Designing a nanobody against RelE

The target is the mRNA interferase toxin RelE: MTYSLEFDRRALKEWNKLGDTLRQQFKKKLAEVLENPRIEANRLRQLPDCYKLKLRSAGYRLIYQVLDQEVVVFVVAIGKREREAAYQDAQDRISQQPADSLNLP

The starting nanobody, numbered sequentially like the target, is: QVQLVESGGGLVQPGGSLRLSCAASGFTFSDYTMIWVRQAPGKGPEWIAYIFDGMPFYRDDSTKGRFTISRDNAKNTLYLQMTSLKPEDTALYYCARALFSPRDYDYRGPGTQVTVSS

Co-folded model of the target and the binder:
């Protein structure tokens, strides 16, 4: 089952600010994730159902939440690895989610 | 002024094919995720497919095998190729400019009617 890809509005702005090379690298990894999004080695223990993707050479990471009922991989934050900026942004954004904003028609 | 205008709908027999087009103007088309949405009589809107950064996405696997979303940024046009049409595909089909998800859009067109008669 292939998951759809959706973005928090702030994560979409972060995606759009990436250079094309970084976007293509993330798209490659996301293609694999969308087929099997729950990769235990990448799970974030303090954020339920959240996982990370890393671009190790570029020092970037992308954090997504798996929404199994909606069949969605929801990108919560993208940022440089320094000071765990993407993790902190993801934690903040998830804590601000109203439950109804994730119900897809 | 943002405008989205759909065409290509009509009456078709089960098993038939249609190609929908959505002509966009008033914004930089290539910068936006675009969505096909349908609304059957008496039902809420249902996103079908969207194309994000060149990647197509479909709401479910049964539609994925029959519908193909594409875009031509040089022509500011979004397409939906539909094949193997079924009566349950009968709906008003419209394109929309996404904000953050296929459910969250700021502009839509008036739609084109697709009727699949059994």
């Amino acid at each position: 089952m292939t998951y759809s890809l959706e973005f928090d509005r702030r994560a979409l702005k972060e995606w759009n600010k990436l250079g094309d090379t970084l976007r293509q690298q993330f798209k490659k990894k996301l293609a694999e994730v969308l087929e099997n999004p729950r990769i235990e080695a990448n799970r974030l223990r303090q954020l339920p159902d959240c996982y990370k993707l890393k671009l190790r050479s570029a020092g970037y990471r992308l954090i997504y939440q798996v929404l199994d009922q909606e069949v969605v991989v929801f990108v919560v934050a993208i940022g440089k690895r320094e000071r765990e900026a993407a993790y902190q942004d993801a934690q903040d954004r998830i804590s601000q989610q109203p439950a109804d904003s994730l119900n897809l028609p | 002024q943002v405008q989205l205008v759909e065409s290509g709908g009509g009456l078709v027999q089960p098993g038939g094919s249609l190609r929908l087009s959505c002509a966009a103007s008033g914004f930089t088309f290539s910068d936006y995720t675009m969505i096909w949405v349908r609304q059957a009589p008496g039902k809420g809107p249902e996103w079908i497919a969207y194309i994000f950064d060149g990647m197509p996405f479909y709401r479910d696997d049964s539609t994925k095998g029959r519908f193909t979303i594409s875009r031509d940024n040089a022509k500011n046009t979004l397409y939906l190729q539909m094949t193997s049409l079924k009566p349950e595909d009968t709906a008003l089909y419209y394109c929309a400019r996404a904000l953050f998800s296929p459910r969250d859009y700021d502009y839509r067109g008036p739609g084109t009617q697709v009727t699949v008669s059994s």

All structures and binding outcomes here are computed predictions, and none has been measured.

1. What does aspartate in place of Leu99 do in the nanobody's CDR3 loop? It scores below the starting design, which remains the current lead. Leu99 only grazes RelE's Leu12, and the variant cannot be placed reliably on the target. A greasy side chain has become a charged one, but so faint a contact does little to explain the drop.

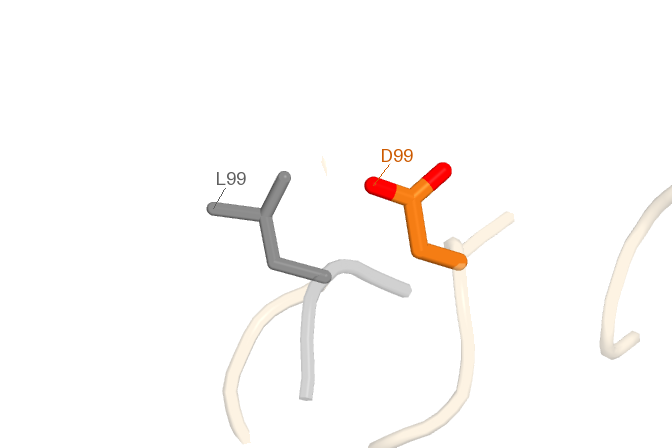
Aspartate in place of Leu99, with the old side chain gray and the new one orange; target residues are blue in close-ups, but none is near enough here. In every panel, a dashed line is a polar contact in that particular model; the discussion ignores those that don't recur across predictions.

2. What about leucine in place of each of Phe52, Pro102 and Arg103, with glycine in place of Leu99? This set scores far below the current lead and has no dependable binding mode. Phe52 in CDR2 had rested against RelE's Leu5, Phe7, Leu12 and Trp15. In CDR3, Pro102 had met the target's Glu6, and Arg103 had hydrogen-bonded to its Asn103 backbone. Any of the changes could be responsible.

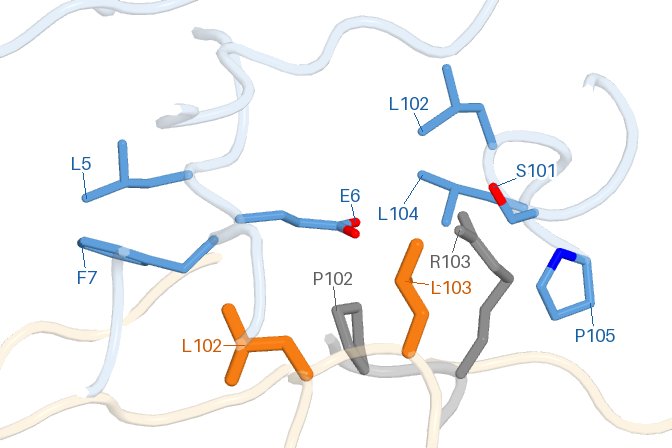
Leucines in place of Arg103 and Pro102, laid onto the earlier pose near RelE's Glu6, Leu102 and Leu104.

3. How does arginine in place of Asp53 fare in CDR2? It scores far below the current lead. Asp53 forms salt bridges with RelE's Arg23 and Lys27 and a hydrogen bond to its Trp15. Arginine brings a positive charge to this positive patch, and repulsion may be why no convincing complex emerges.

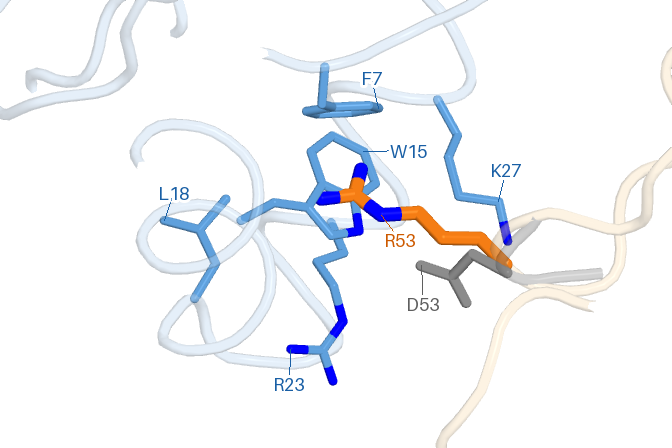
Arginine in place of Asp53, laid onto the earlier pose near RelE's Trp15, Arg23 and Lys27.

4. What happens with histidine in place of Tyr50, also in CDR2? The variant scores far below the current lead, and its placement is uncertain. Tyr50 hydrogen-bonds to the backbone of RelE's Leu5. Histidine can form hydrogen bonds too, but it is shorter and probably cannot reach.

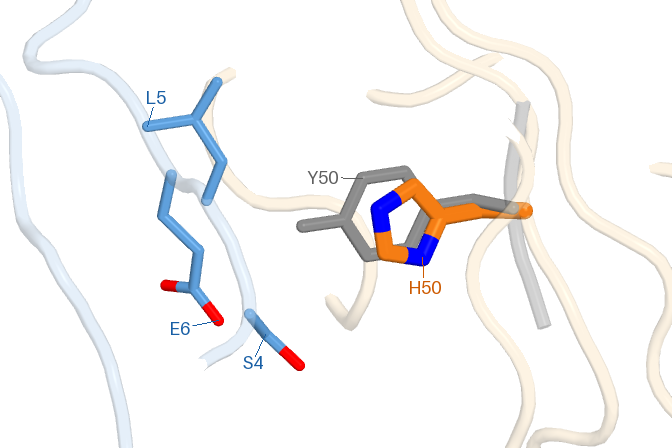
Histidine in place of Tyr50, beside RelE's Ser4, Leu5 and Glu6.

5. What comes of tyrosine in place of Phe52, glycine in place of Phe57, tryptophan in place of Phe100 and serine in place of Arg103? Together they score far below the current lead, with no reliable fit. Phe57 had covered RelE's Ser4, Leu5 and Leu34, while Phe100 had leaned on its Arg9. Glycine and serine give up much contact surface, though the enlarged rings could also contribute.

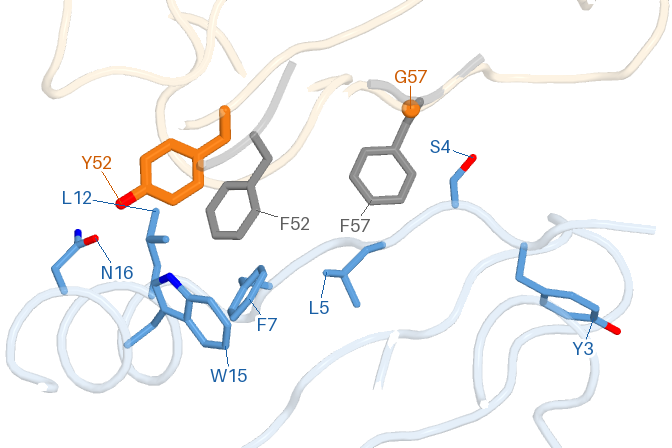
Tyrosine in place of Phe52 and glycine in place of Phe57, laid onto the earlier pose near RelE's Leu5, Phe7 and Trp15.

6. How about proline in place of Phe57, methionine in place of Tyr58, glutamine in place of Phe100 and histidine in place of Ser101? This step scores far below the current lead and yields no trustworthy complex. Tyr58 and Ser101 had only brushed RelE's Ser4 and Glu6, respectively. Losing the phenylalanine rings therefore seems the likelier cause, although nothing here isolates it.

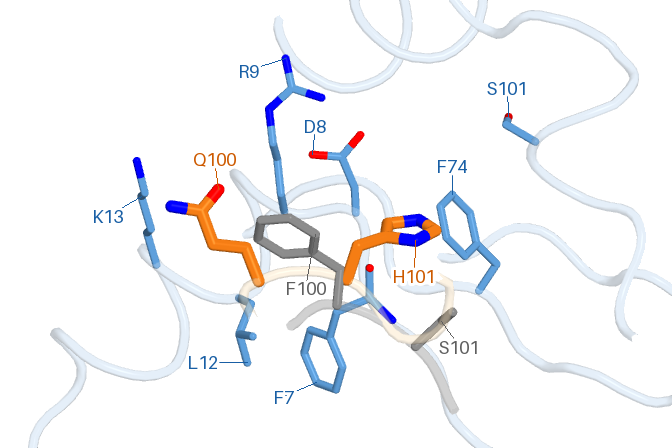
Glutamine in place of Phe100 and histidine in place of Ser101, laid onto the earlier pose near RelE's Asp8, Arg9 and Leu12.

7. What if aspartate in place of Leu99 comes with tyrosine in place of Phe100? The pair scores below the current lead, as the aspartate did alone. Tyrosine retains a ring that could lie against RelE's Arg9, but without a dependable structure its own effect is unclear.

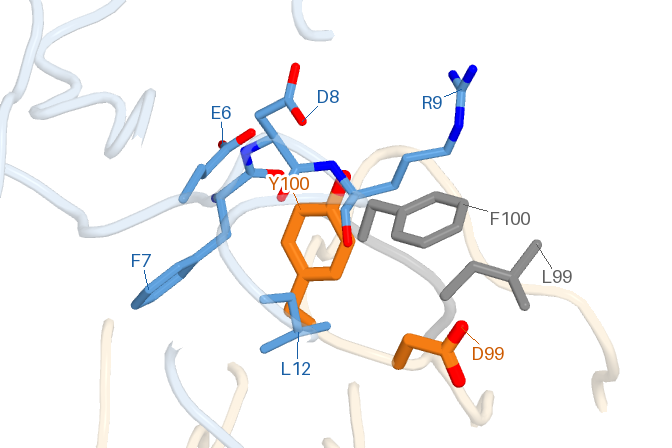
Tyrosine in place of Phe100 and aspartate in place of Leu99, laid onto the earlier pose near RelE's Arg9 and Leu12.

8. Where do tryptophan in place of Leu99 and asparagine in place of Pro102 leave the design? It scores far below the current lead, with no settled position on the target. Pro102 had pressed against RelE's Glu6, and proline also stiffens a loop. A looser CDR3 or crowding by tryptophan could account for the fall.

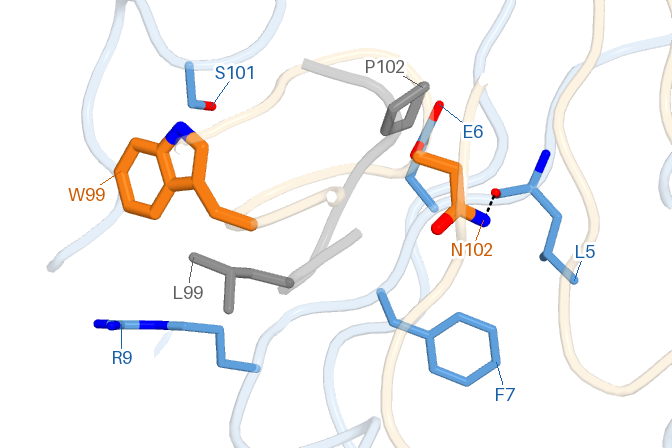
Asparagine in place of Pro102 and tryptophan in place of Leu99, near RelE's Glu6, Phe7 and Arg9.

9. What do glutamine in place of Arg59 and lysine in place of Leu99 bring? They score about level with the current lead and are not kept. Neither residue at CDR2 position 59 holds a steady contact, and Lys99 skims RelE's Leu12 as leucine did. Lysine's long hydrocarbon stem may stand in for leucine.

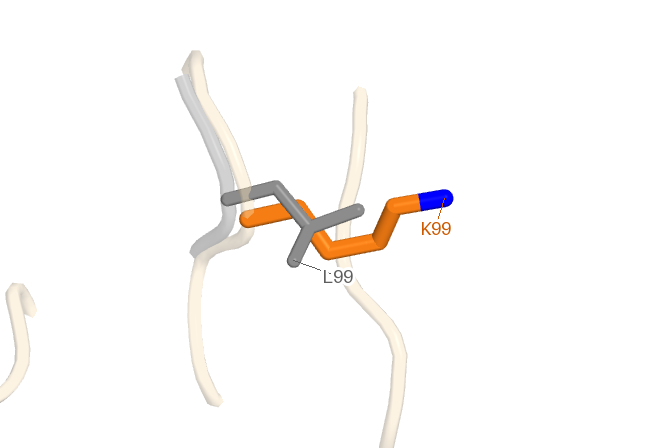
Lysine in place of Leu99, with no target residue close enough to draw.

10. What is the effect of alanine in place of Tyr50? The design scores far below the current lead and cannot be positioned with confidence. Alanine's methyl group cannot hydrogen-bond to the backbone of RelE's Leu5. Together with the histidine result, this suggests that the site needs tyrosine's hydroxyl at the end of a long, rigid side chain.

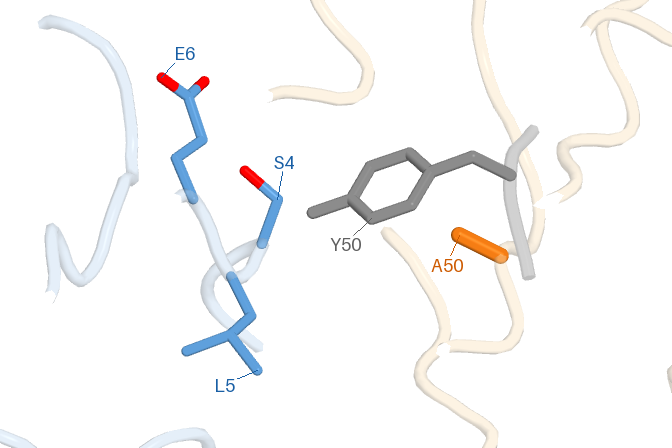
Alanine in place of Tyr50, beside RelE's Ser4, Leu5 and Glu6.

11. How does asparagine in place of Asp104 fare in CDR3? It scores above the current lead and takes over. Asp104 had no stable contact, whereas Asn104 hydrogen-bonds to RelE's Ser101 backbone and Asn103 and lies against its Leu102. An amide can donate hydrogen bonds where a carboxylate only accepts them, which probably suits this target loop. The nanobody's framework residues Val37 and Pro45 also meet RelE's Leu104, while its Arg103 trades a hydrogen bond to the target's Asn103 backbone for contact with the target's Leu102.

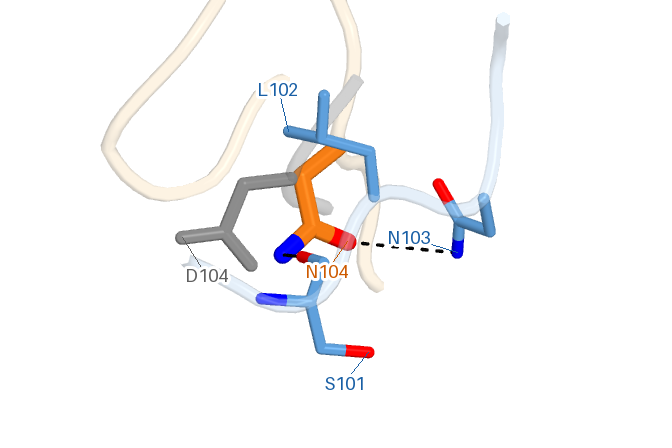
Asparagine in place of Asp104, with RelE's Ser101, Leu102 and Asn103.

12. What about leucine in place of Asp31, aspartate in place of both Gly54 and Leu99, and asparagine in place of Ser101? The combination scores above the current lead, and all four changes carry forward. Asp54 gains a salt bridge to RelE's Lys27, where glycine had no steady contact, and Asn101 turns a light touch on the target's Glu6 into a hydrogen bond. Leu31 in CDR1 and Asp99 have no lasting contacts. Elsewhere, the nanobody's Asn104 adds a bond to RelE's Asn103 backbone, while Asp53 loses its bridge to the target's Arg23 and its hydrogen bonds to Trp15 and Lys27. The new polar contacts may outweigh these losses, but no single change can take the credit.

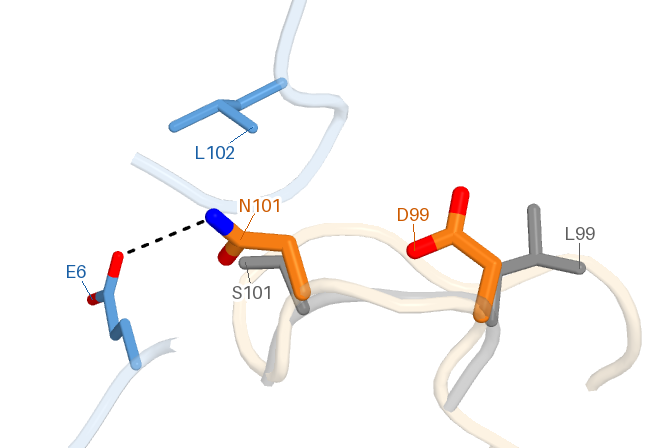
Asparagine in place of Ser101 and aspartate in place of Leu99, with RelE's Glu6 and Leu102.

13. What follows from leucine in place of Asp54, tryptophan in place of Arg103 and methionine in place of both Phe57 and Tyr105? The result scores far below the current lead, without a credible complex. In the lead, Asp54 pairs with RelE's Lys27, Arg103 pairs with its Glu6, and Tyr105 lies along its Asn103 and Leu104. Both charges vanish along with the Phe57 and Tyr105 rings, so the cost may be shared.

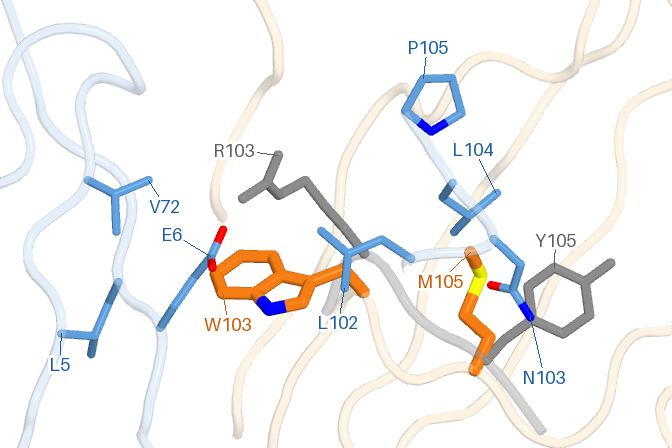
Tryptophan in place of Arg103 and methionine in place of Tyr105, laid onto the earlier pose near RelE's Glu6, Asn103 and Leu104.

14. How does CDR2 respond to glutamate in place of Asp53 and alanine in place of Asp54? This variant scores far below the current lead, and its binding mode is unresolved. Both aspartates had formed salt bridges with RelE's Lys27. Alanine removes one charge and glutamate moves the other outward, so the amount of charge, its position or both may matter.

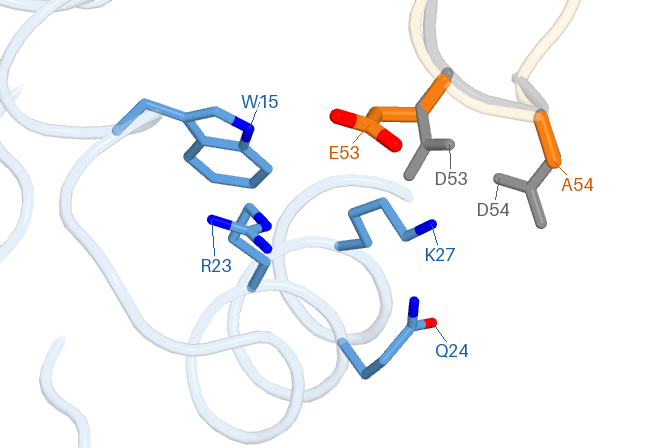
Glutamate in place of Asp53 and alanine in place of Asp54, laid onto the earlier pose near RelE's Arg23, Gln24 and Lys27.

15. What happens with isoleucine in place of Thr33 and leucine in place of Phe52? The pair scores above the current lead and replaces it. Position 33 in CDR1 has no steady contact before or after, and Leu52 touches only RelE's Phe7, giving up Leu5, Leu12 and Trp15. Meanwhile, the nanobody's Asp99 gains a salt bridge to RelE's Arg9, and Arg103 gains a backbone hydrogen bond with the target's Asn103. The nanobody's Asn104 shifts a bond from the backbone of RelE's Asn103 to that of Ser101, and Asn101 loses its bond to the target's Glu6. The changes may let CDR3 settle differently, since their own contacts do not explain the gain.

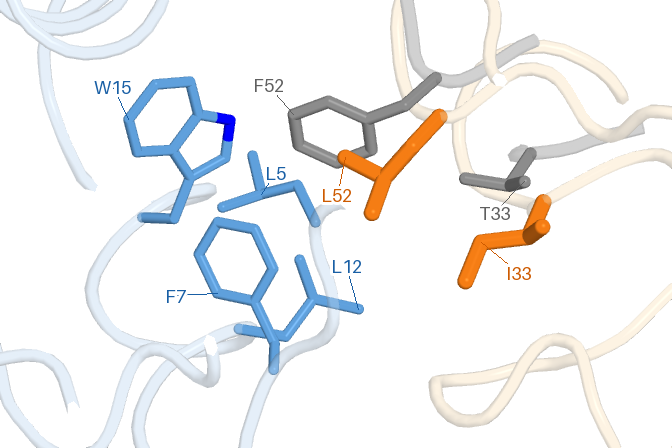
Leucine in place of Phe52 and isoleucine in place of Thr33, with RelE's Leu5, Phe7, Leu12 and Trp15.

16. What of threonine in place of Ile35, isoleucine in place of Leu52, tyrosine in place of Phe57 and aspartate in place of Phe100? They score far below the current lead and leave the complex ill defined. Ile35 in CDR1 had touched RelE's Leu104, and the others had sat against its Phe7, Leu5 region and Arg9, respectively. Adding polarity to several nonpolar side chains at once is a plausible cause.

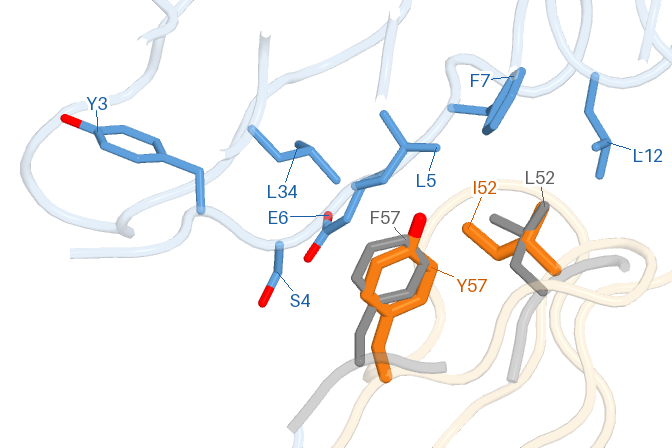
Tyrosine in place of Phe57 and isoleucine in place of Leu52, near RelE's Leu5, Phe7 and Leu34.

17. What does threonine in place of Arg103 do? It scores far below the current lead, with no reliable placement. Arg103 forms a salt bridge with RelE's Glu6, lies along its Leu102 and Leu104, and pairs backbone to backbone with its Asn103 and Leu104. Threonine could in principle keep the backbone bonds, so the missing length or charge is the likely problem.

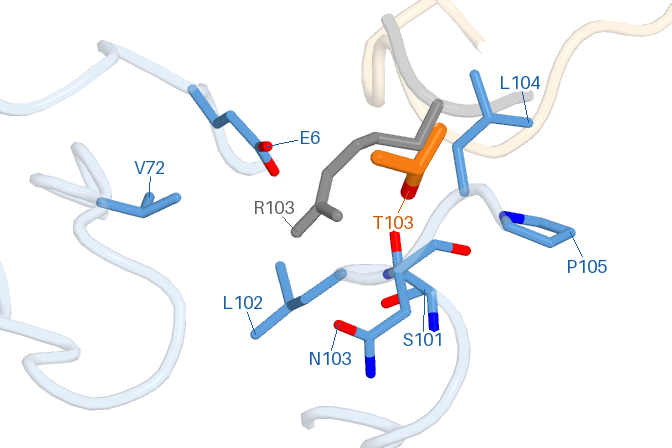
Threonine in place of Arg103, near RelE's Glu6, Leu102, Asn103 and Leu104.

18. How does leucine in place of Phe57 compare? It scores far below the current lead and gives no convincing fit. Leucine is still hydrophobic, so greasiness alone seems insufficient. The broad, flat ring probably covers RelE's Ser4, Leu5 and Leu34 in a way that a smaller, branched side chain cannot.

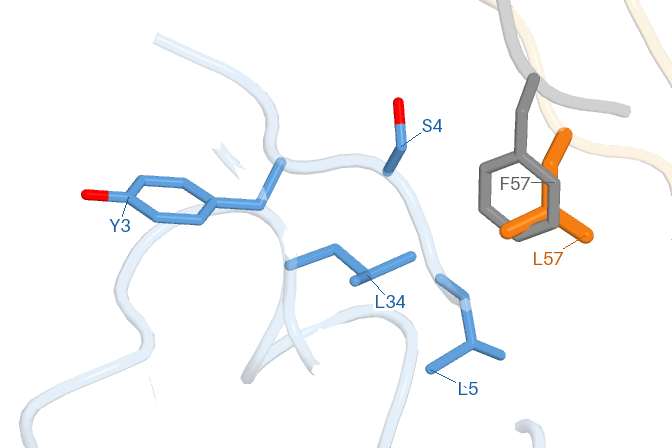
Leucine in place of Phe57, with RelE's Tyr3, Ser4, Leu5 and Leu34.

19. What results from aspartate in place of Pro102? The change scores far below the current lead, leaving the nanobody's position uncertain. Proline had rested on RelE's Glu6, which aspartate may repel. Neutral asparagine was also part of a large drop in step 8, so lost loop rigidity may matter too.

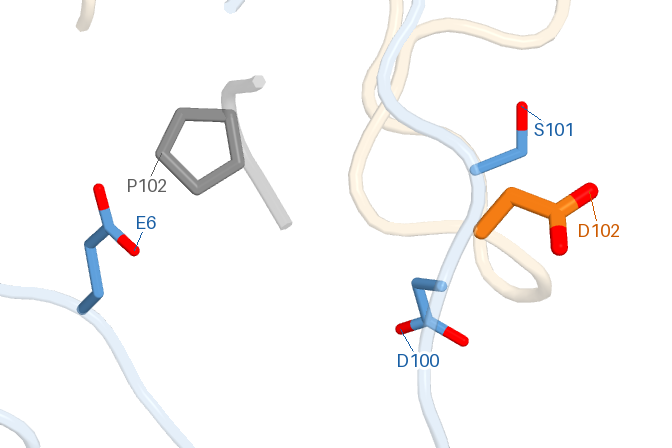
Aspartate in place of Pro102, laid onto the earlier pose near RelE's Glu6, Asp100 and Ser101.

The best design overall comes from step 15. It scores far above the start, has a confidently predicted interface, and carries Leu31, Ile33, Leu52, Asp54, Asp99, Asn101 and Asn104.

Its sequence is: QVQLVESGGGLVQPGGSLRLSCAASGFTFSLYIMIWVRQAPGKGPEWIAYILDDMPFYRDDSTKGRFTISRDNAKNTLYLQMTSLKPEDTALYYCARADFNPRNYDYRGPGTQVTVSS

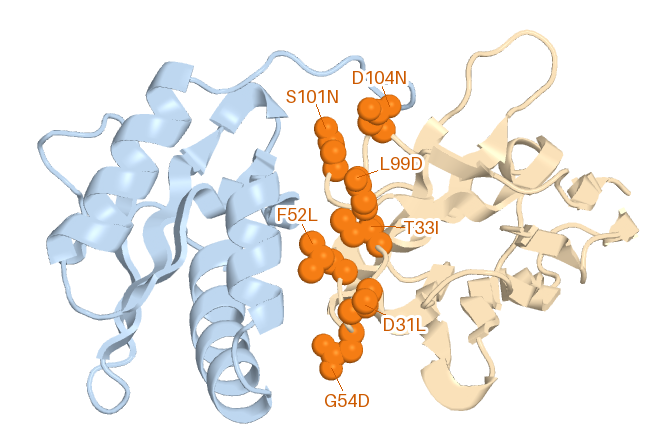
The whole final complex, with RelE pale blue, the nanobody pale orange and side chains that differ from the start as orange spheres.

So what does RelE want from a binder? Along the target's strand from Ser4 to Phe7, the predictions favor a CDR2 with tyrosine at 50 to reach the backbone and phenylalanine at 57 to cover the surface. Position 52 is hydrophobic in every lead, with leucine sufficing alongside Ile33. Facing RelE's Lys27, they favor short acidic side chains at 53 and 54.

In CDR3, the favored arrangement sets Asp99 and Phe100 against RelE's Arg9, and a rigid Pro102 and long, positive Arg103 against its Glu6. The nanobody's Arg103, Asn104 and Tyr105 hold the target's loop from Ser101 to Leu104, with the neutral amide at 104 the only gain traced to a single change. The nanobody's Ile35, Val37, Pro45 and Trp47 provide a nonpolar seat for RelE's Leu104.

The predictions argue against positive charge at nanobody position 53, aspartate at 102, and smaller side chains at 50, 57 or 103. They also favor judging a change in context: aspartate at 99 scores below the start on its own, yet forms a modelled salt bridge in the best design.